# Exploring a nanobody's interface with ChrR

Our target was the anti-ECF sigma factor ChrR from Reinekea: MFKRIAVHDLLDLEKTLKQRRWQELRPRVHVSYFYRENDDGMSAALLHYEADARVAAHEHIGYENIFILHGSQQDANGIYKKGSLLIHSKDTIHDVYSKDGCLALAIWQNPVQFI

Our starting binder was this nanobody: QVQLVETGGGLVQTGGSLRLSCKASGRTSSIFANGWFRQAPGKERDFVAKISWVTGTTTYADSVKGRFTISRDNASNMVYLLMNNLKPEDTAVYYCAASNDPFGRYKKEEDYDYWGQGTQVTVSS

Modelled complex:
């Protein structure tokens, strides 16, 4: 069955945060999926990082595309603010820190694996 | 501009219950979290409980976990603290707080932007 999803006003922080349902992905990090094709497949979601949130080392099984909508996050390679696009190829490993909190759009070819 | 008003404090015997209420007014659409703090005479203001409007998560201080419940009514702009099995050490002025930070952890005083004037809770032995 064909299905189309249109999501409006993602840059409206208050609307986006208050109208979506969030589930815990990691301590102080929550996810809200737009779609998830199954346990192994492609997905798109929003990620909400609380201030001082840290995602421990994880491995990218497929491509990970992260677009920063609000706030910032950092890894060993730099600090990424609103408007940044991060593309991680498969077989890479990193951790993430968000000092002041972050809202990001994530598009995953496959779910990441936590080490 | 957000104003917070606490009600429901009073005198209660050990083992009793009280429900505190906090009415928010003004620009309430900017609130992303609510919390309760308390201050006993001669002590610092201590965290009691919080509820996030974003994730829905609740967190409690260890000293009140299992006895106190924070809740929120979206329709009425009310936040509640149900306090069961009260103990003399729960005696304090209780403060409602609100945060306009969408990314806060909401456990420290500095995480909150608006404060009520407080309501006294006294638990007699």
């Amino acid at each position: 069955m064909f299905k189309r999803i249109a999501v409006h006003d993602l840059l409206d922080l208050e609307k986006t945060l208050k109208q979506r349902r969030w589930q815990e992905l990691r301590p102080r990090v929550h996810v809200s999926y737009f779609y998830r094709e199954n346990d192994d497949g492609m997905s798109a979601a929003l990620l909400h990082y609380e201030a001082d949130a840290r995602v421990a080392a994880h491995e990218h099984i497929g491509y990970e595309n992260i677009f920063i909508l609000h706030g910032s996050q950092q890894d060993a390679n730099g600090i990424y603010k609103k408007g940044s696009l991060l593309i991680h190829s498969k077989d890479t490993i990193h951790d993430v820190y968000s000092k002041d909190g972050c809202l990001a759009l994530a598009i995953w070819q496959n779910p990441v694996q936590f080490i | 501009q957000v104003q917070l008003v606490e009600t429901g404090g009073g005198l209660v015997q050990t083992g009793g219950s009280l429900r505190l209420s906090c009415k928010a007014s003004g620009r309430t659409s900017s609130i992303f979290a609510n919390g309760w703090f308390r201050q006993a005479p001669g002590k610092e203001r201590d965290f009691v409980a919080k509820i996030s409007w974003v994730t829905g998560t609740t967190t409690y201080a260890d000293s009140v976990k299992g006895r106190f419940t924070i809740s929120r009514d979206n329709a009425s702009n009310m936040v509640y603290l149900l306090m069961n099995n009260l103990k003399p050490e729960d005696t304090a002025v209780y403060y409602c707080a609100a945060s306009n930070d969408p990314f806060g952890r909401y456990k420290k005083e500095e995480d909150y932007d608006y404060w009520g004037q407080g309501t006294q809770v006294t638990v007699s032995s």

Let's begin with the site, numbering each chain sequentially rather than by an antibody scheme. A target helix presented Leu13, Glu14, Leu17 and Lys18. In the binder's CDR1 loop, Phe32 lay against that helix, while Ser29 and Ile31 made backbone hydrogen bonds to Lys18. In CDR2, Val54 met target Leu17, Trp22 and His48, and Thr55 met target His30.

In CDR3, Pro102 contacted target Leu13 and His48, and Arg105 lay beside target Arg28. Binder Phe103 sat among target Leu13, His48, His70, Gly101, Cys102 and Leu103, its backbone hydrogen-bonded to that of target Ala51.

Every structure and outcome here was computed, not measured. Each mutant was compared with the parent sequence, the best design up to that point.

## 1. I31Q/F32Y/T55N

In the presence of I31Q/F32Y/T55N, predicted binding appeared diminished. Gln31 and Tyr32 kept the old contacts with the target helix, and Asn55 even added a hydrogen bond to target His30. The contacts therefore did not explain the decline.

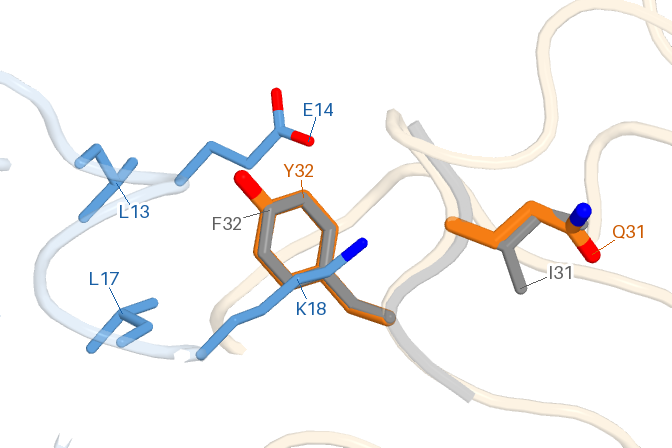
F32Y and I31Q near target Leu13, Glu14, Leu17 and Lys18, with old side chains gray, new ones orange and target residues blue. Dashes in these pictures mark polar contacts in a single prediction; some don't hold up in repeat predictions, and the text doesn't count them.

## 2. S30Y/F32V

Where S30Y/F32V was made, computed affinity fell sharply, and no reliable pose emerged. Binder Ser30 had only grazed the target helix, whereas Phe32 had covered its Glu14, Leu17 and Lys18. Valine may have been too short to do the same, or tyrosine too bulky at position 30.

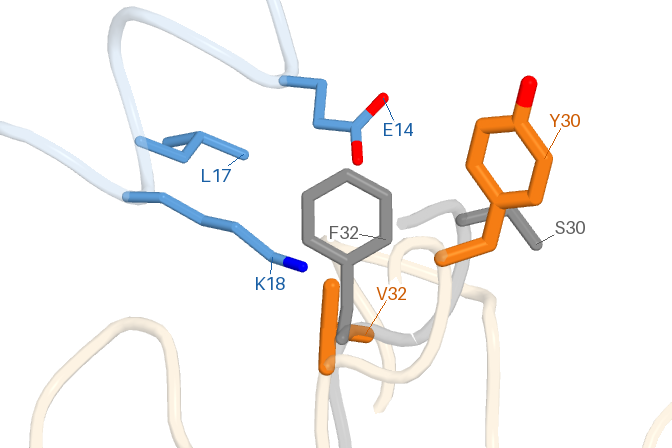
F32V and S30Y beside target Glu14, Leu17 and Lys18.

## 3. F103L/G104A/R105K

With F103L/G104A/R105K, the modelled complex seemed far more loosely bound, and the binder could not be placed with confidence. These changes look conservative, but leucine lacks the broad, flat ring that Phe103 had set among six target residues. That was a plausible cause, though the neighbouring changes could have contributed.

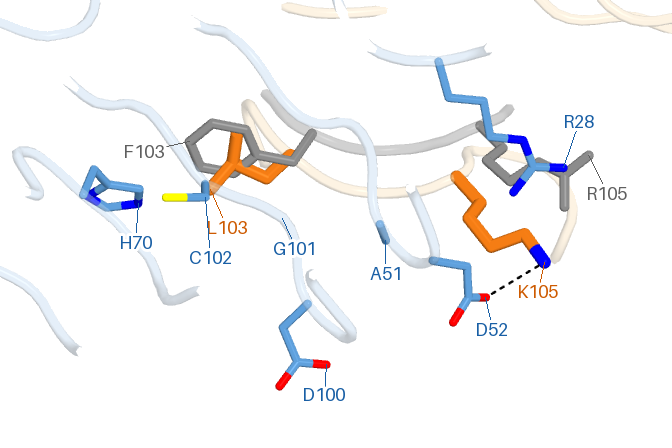
F103L and R105K with target Arg28, Ala51, Asp52 and His70.

## 4. G104V/R105Y

Per the model, binding after G104V/R105Y moved downward from the parent sequence. Val104 only brushed target Glu50 and Ala51, while Tyr105 rested against target Arg28 and Glu50. Removing a positive charge beside Arg28 might have been expected to help, so the contacts left the cause unclear.

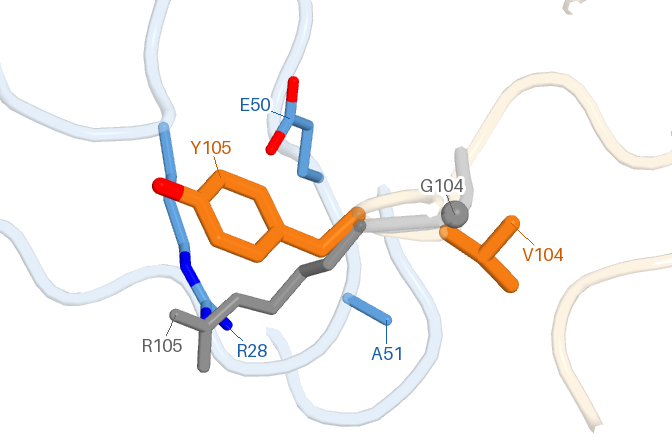
R105Y and G104V near target Arg28, Glu50 and Ala51.

## 5. V54N/F103R

In the presence of V54N/F103R, predicted binding appeared greatly diminished, with no dependable pose. Val54 had touched target Leu17 and Trp22, and Phe103 had occupied the pocket by target His70. Both replacements were polar, one of them charged, and probably costly to withdraw from water.

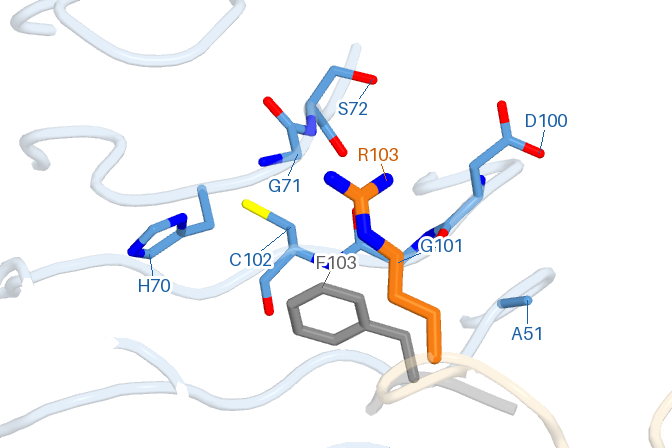
F103R laid onto the parent's pose, near target Ala51, His70, Asp100 and Cys102.

## 6. S30A/F103W/R105K

Where S30A/F103W/R105K was made, expected affinity dropped steeply. Yet Ala30 remained peripheral, Trp103 kept the pocket contacts and added target Asp100, and Lys105 left target Arg28 for a salt bridge with Asp52. Nothing there explained the loss, although the larger ring may have fitted less comfortably.

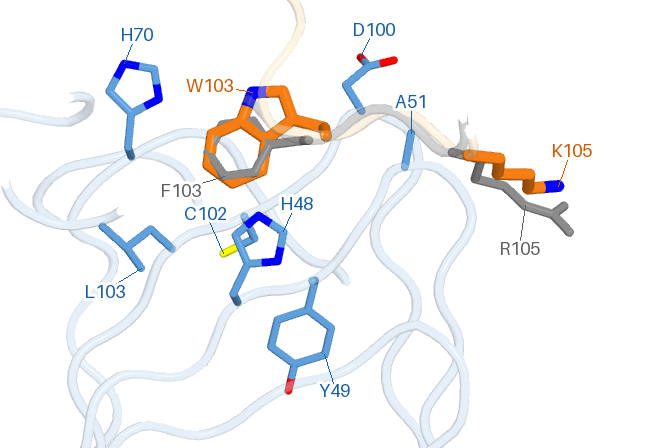
F103W and R105K with target His48, Ala51, His70 and Asp100.

## 7. F32Y

With F32Y, the modelled complex seemed about as tightly bound as before. Tyr32 stayed against target Leu17 and Lys18 but no longer against Glu14, and the parent sequence kept phenylalanine. This tolerance suggested that the first mutant's decline involved I31Q, T55N or the combination.

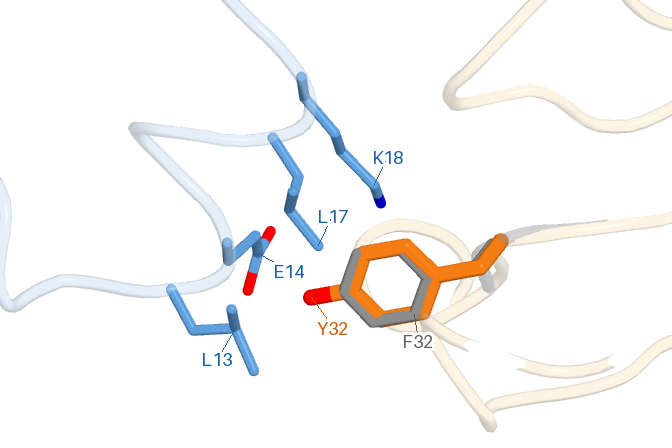
F32Y beside target Leu13, Glu14, Leu17 and Lys18.

## 8. W53L/P102G

Per the model, binding after W53L/P102G moved upward, and both changes entered the parent sequence. Trp53 had scarcely reached target Lys18, and Leu53 made no lasting contact. Gly102 gave up proline's packing on target Leu13 but kept the backbone hydrogen bond to His48.

Notice that the new contacts arose elsewhere: binder Arg27 formed a salt bridge with target Glu14, and Phe103 reached target Leu17. Smaller residues may have let the loops settle differently, though neither change could be credited alone.

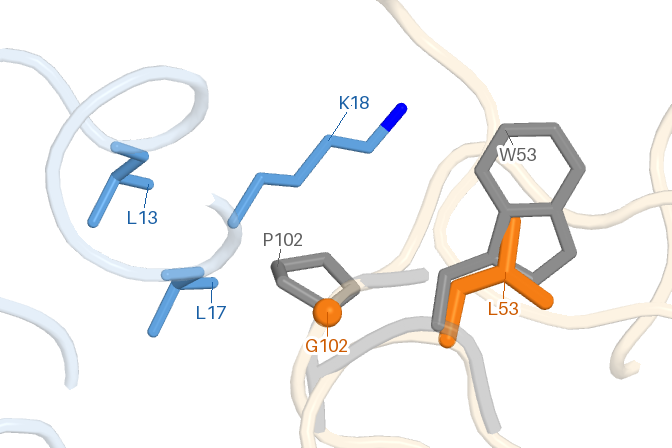
P102G and W53L near target Leu13, Leu17 and Lys18.

## 9. F32A/V54P/F103Y

In the presence of F32A/V54P/F103Y, computed binding appeared severely diminished, and the pose became uncertain. All three original side chains had converged on target Leu17. Losing a ring, constraining CDR2 with proline and bringing a hydroxyl to the pocket could each have disturbed that cluster.

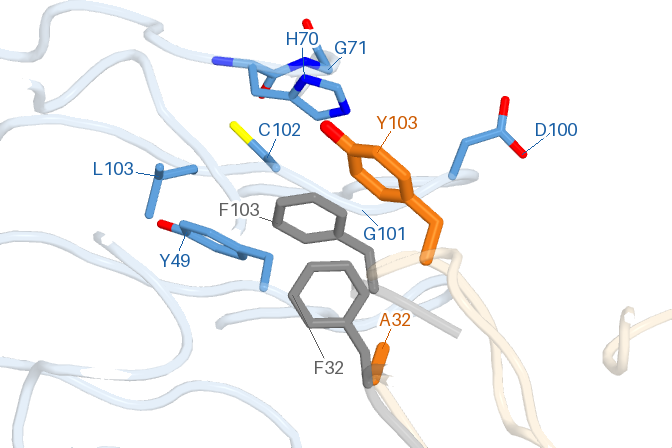
F103Y and F32A laid onto the parent's pose, with target Tyr49, His70, Cys102 and Leu103.

## 10. S29R/G102S/G104K

Where S29R/G102S/G104K was made, predicted affinity fell a long way. Arg29 and Ser102 preserved their backbone hydrogen bonds, and Lys104 hardly touched the target. However, Arg29 now lay against target Glu14, whose salt bridge to binder Arg27 disappeared, and Phe103 lost target Leu17. Perhaps the two arginines competed, or serine shifted CDR3.

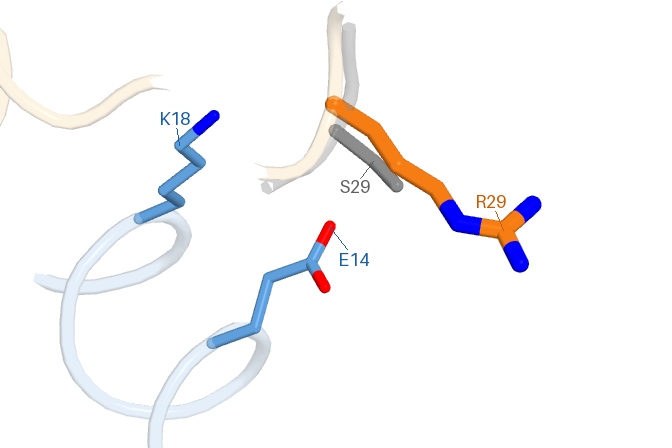
S29R beside target Glu14 and Lys18.

## 11. R27G/G102A/R105L

With R27G/G102A/R105L, the modelled complex seemed more loosely bound. Two of the parent's salt bridges went: Arg27 to target Glu14, and Arg105 to target Asp52. Leu105 rested on target Arg28 and Ala51. Ala102 touched target Leu13 while Phe103 again lost Leu17, hinting that a side chain at binder position 102 held the ring away.

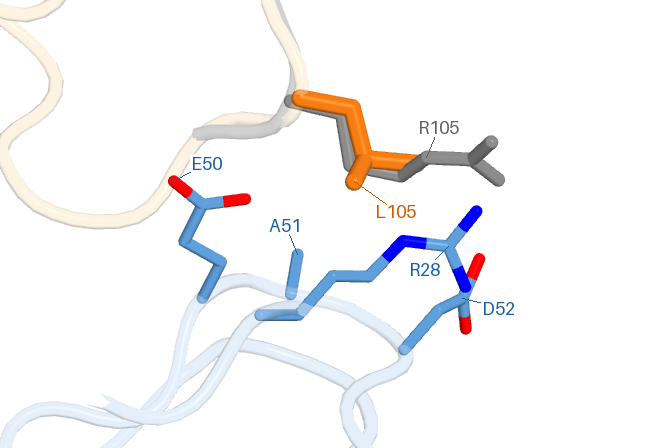
R105L among target Arg28, Glu50, Ala51 and Asp52.

## 12. S30G/F103N/R105K

Per the model, binding after S30G/F103N/R105K moved sharply downward, leaving no trustworthy pose. Binder Ser30 had been marginal, and lysine preserved the charge at 105. Suspicion therefore fell on Asn103, a small polar substitute for the pocket's aromatic ring.

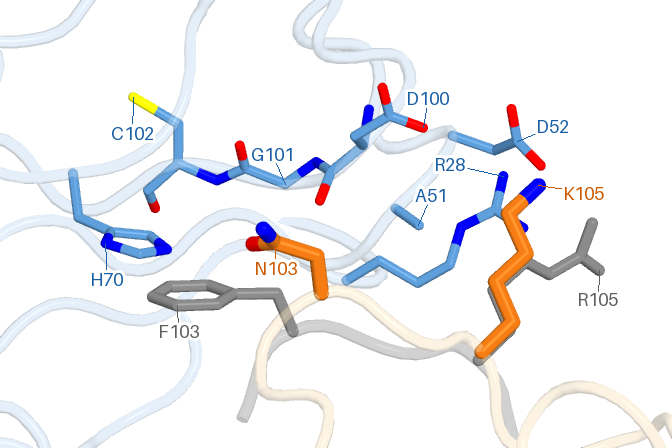
F103N and R105K laid onto the parent's pose, with target Arg28, Asp52, His70 and Cys102.

## 13. V54H/R105M

In the presence of V54H/R105M, predicted binding appeared reduced. His54 gained a hydrogen bond to target His48 but lost valine's contact with Trp22. Met105 stayed against target Ala51 and Asp52 but, being neutral, could not keep the salt bridge. Either loss may have outweighed the new bond.

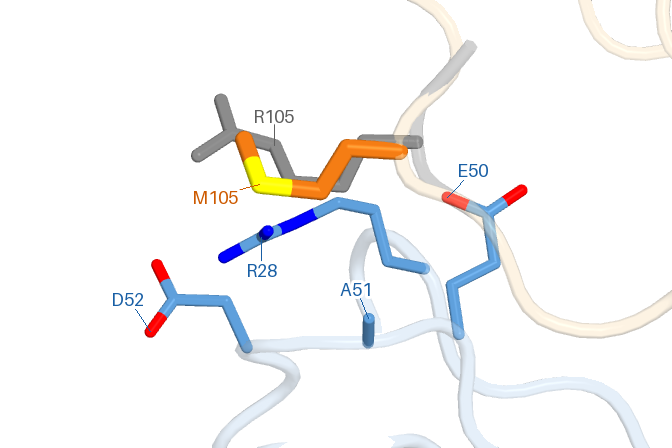
R105M near target Arg28, Glu50, Ala51 and Asp52.

## 14. S29V/I31P

Where S29V/I31P was made, computed affinity slipped. Both positions lost their backbone hydrogen bonds to target Lys18, although binder Ser30 picked one up. The salt bridges to target Glu14 and Asp52 also vanished. Proline and branched valine both restrict the backbone, so they may have reshaped CDR1.

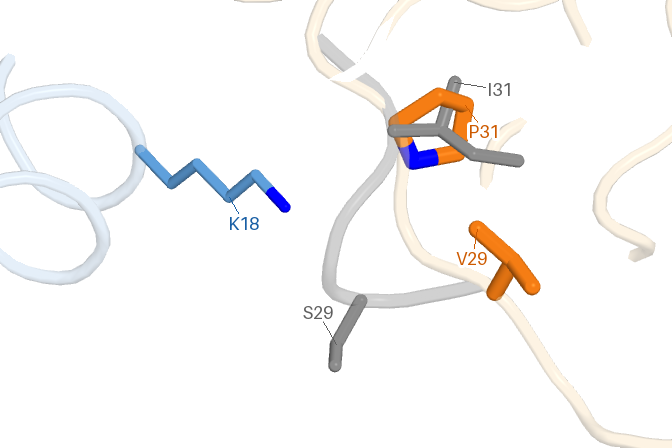
S29V and I31P at target Lys18, with the old binder laid onto the new pose.

## 15. G56K/D101N/G104K

With G56K/D101N/G104K, the modelled complex seemed more tightly bound, and all three changes were carried forward. Lys56 merely brushed target Lys18, Asn101 stayed out of contact, and Lys104, like glycine before it, skimmed target Glu50 and Ala51. Elsewhere, Phe32 gained target Leu13, and Arg105 left target Ala51 and Asp52 for Arg28.

These contacts offered no clear explanation, though added positive charge in CDR3 may have suited the acidic target residues nearby. Lys104 had also appeared in mutant 10, so its context evidently mattered.

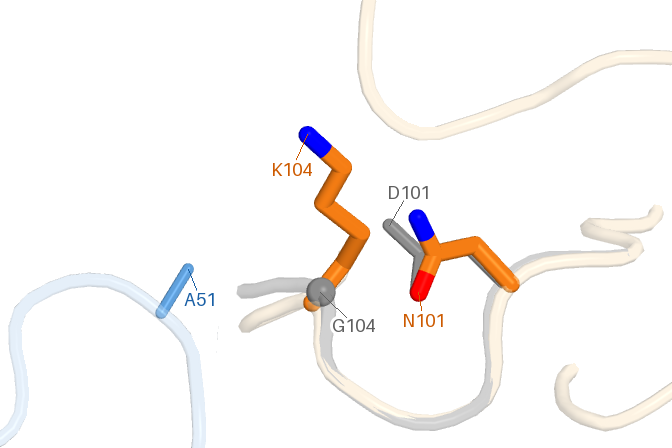
G104K and D101N with target Ala51.

## 16. S29G/S30F/K56R

Per the model, binding after S29G/S30F/K56R moved downward. Gly29 kept the backbone bond to target Lys18, and Phe30 found no more contact than serine had. Arg56 came close to target Arg21, so repulsion between like charges was one possible cause.

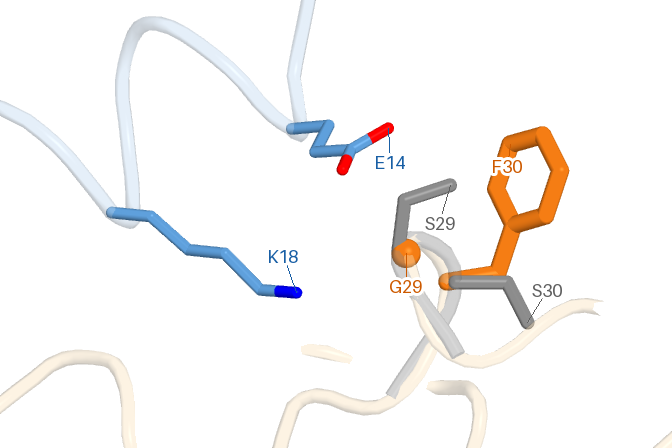
S29G and S30F beside target Glu14 and Lys18.

## 17. R105H

In the presence of R105H, predicted binding appeared enhanced, and this change joined the parent sequence. Here we could credit a single residue. His105 still lay against target Arg28 and added a hydrogen bond to target Glu50. Being mostly neutral, it probably also relieved the repulsion between arginines. Meanwhile, binder Lys56 gained a hydrogen bond to the backbone of target Lys18.

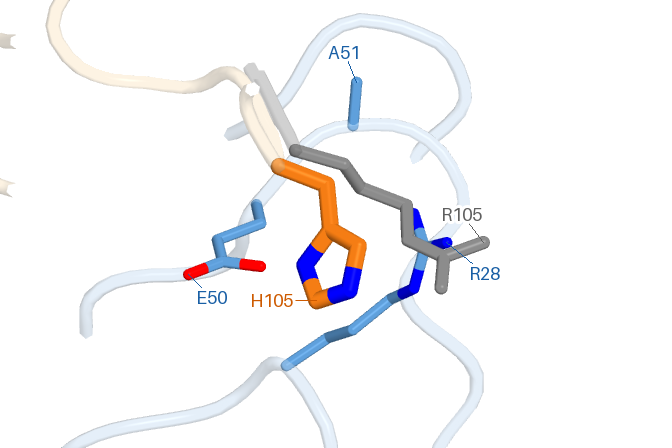
R105H among target Arg28, Glu50 and Ala51.

## 18. T55L/F103I/H105Q

Where T55L/F103I/H105Q was made, expected affinity plunged, and no convincing pose remained. Thr55 had contacted target His30, Phe103 the pocket, and His105 target Arg28 and Glu50. Branched isoleucine was probably a poor stand-in for a flat ring, but the three effects could not be separated.

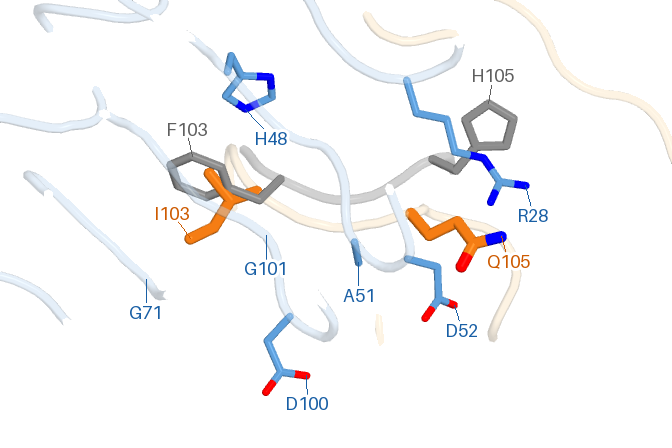
F103I and H105Q with target Arg28, His48, Ala51 and Asp52.

## 19. F32I/F103Y

With F32I/F103Y, the modelled complex seemed much more loosely bound, and its arrangement was unresolved. Isoleucine removed the ring that had spanned four residues of the target helix, while tyrosine added a hydroxyl that the pocket may not have accommodated. Either could have been responsible.

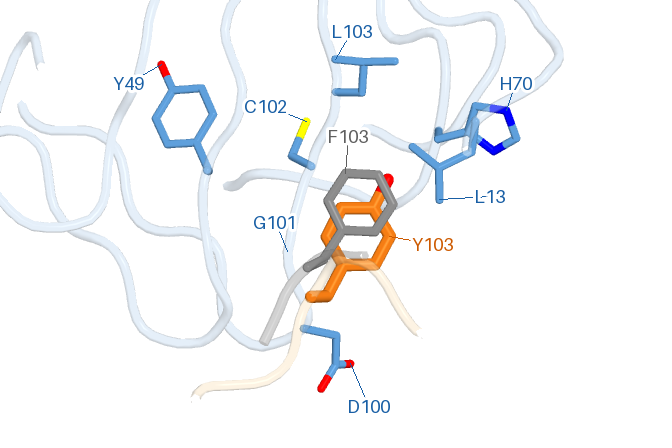
F103Y among target Leu13, Tyr49, His70, Cys102 and Leu103.

## What the predictions favored

The best design was mutant 17, which carried W53L/G56K/D101N/P102G/G104K/R105H. It had a confidently modelled interface and was predicted to bind far better than the start.

Its sequence was: QVQLVETGGGLVQTGGSLRLSCKASGRTSSIFANGWFRQAPGKERDFVAKISLVTKTTTYADSVKGRFTISRDNASNMVYLLMNNLKPEDTAVYYCAASNNGFKHYKKEEDYDYWGQGTQVTVSS

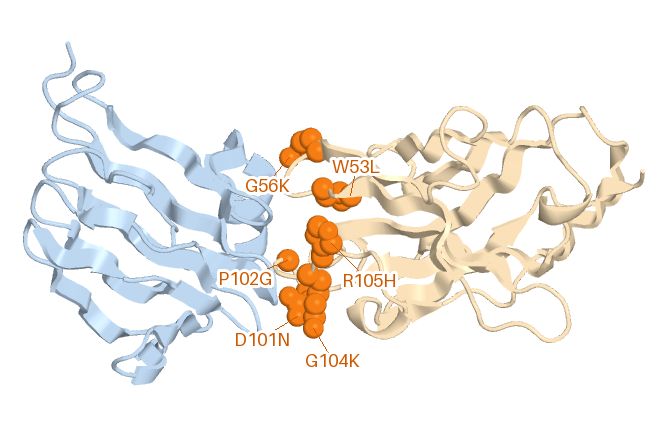
The whole final complex, with the target pale blue, the binder pale orange and side chains that differ from the start as orange spheres.

So what did this target want? The predictions favored a hydrophobic core of three binder residues: Phe103 in the pocket by target His48 and His70, an aromatic ring at 32 on the target helix, and compact Val54 against target Leu17 and Trp22. Tyrosine served about as well as phenylalanine at 32. Every mutant that replaced Phe103 fared far worse, although each carried other changes too.

Around that core, they favored a CDR1 backbone able to hydrogen-bond to target Lys18, with binder Arg27 paired to target Glu14. At binder position 105 they preferred histidine, which could lie against target Arg28 while bonding to Glu50. Leu53 with Gly102, and Lys56 with Asn101 and Lys104, were supported only as groups.

The predictions argued against altering the ring at binder position 103, shrinking the one at 32, making 54 polar or stiffening CDR1. They also gave no reason to chase an extra hydrogen bond at the expense of existing packing.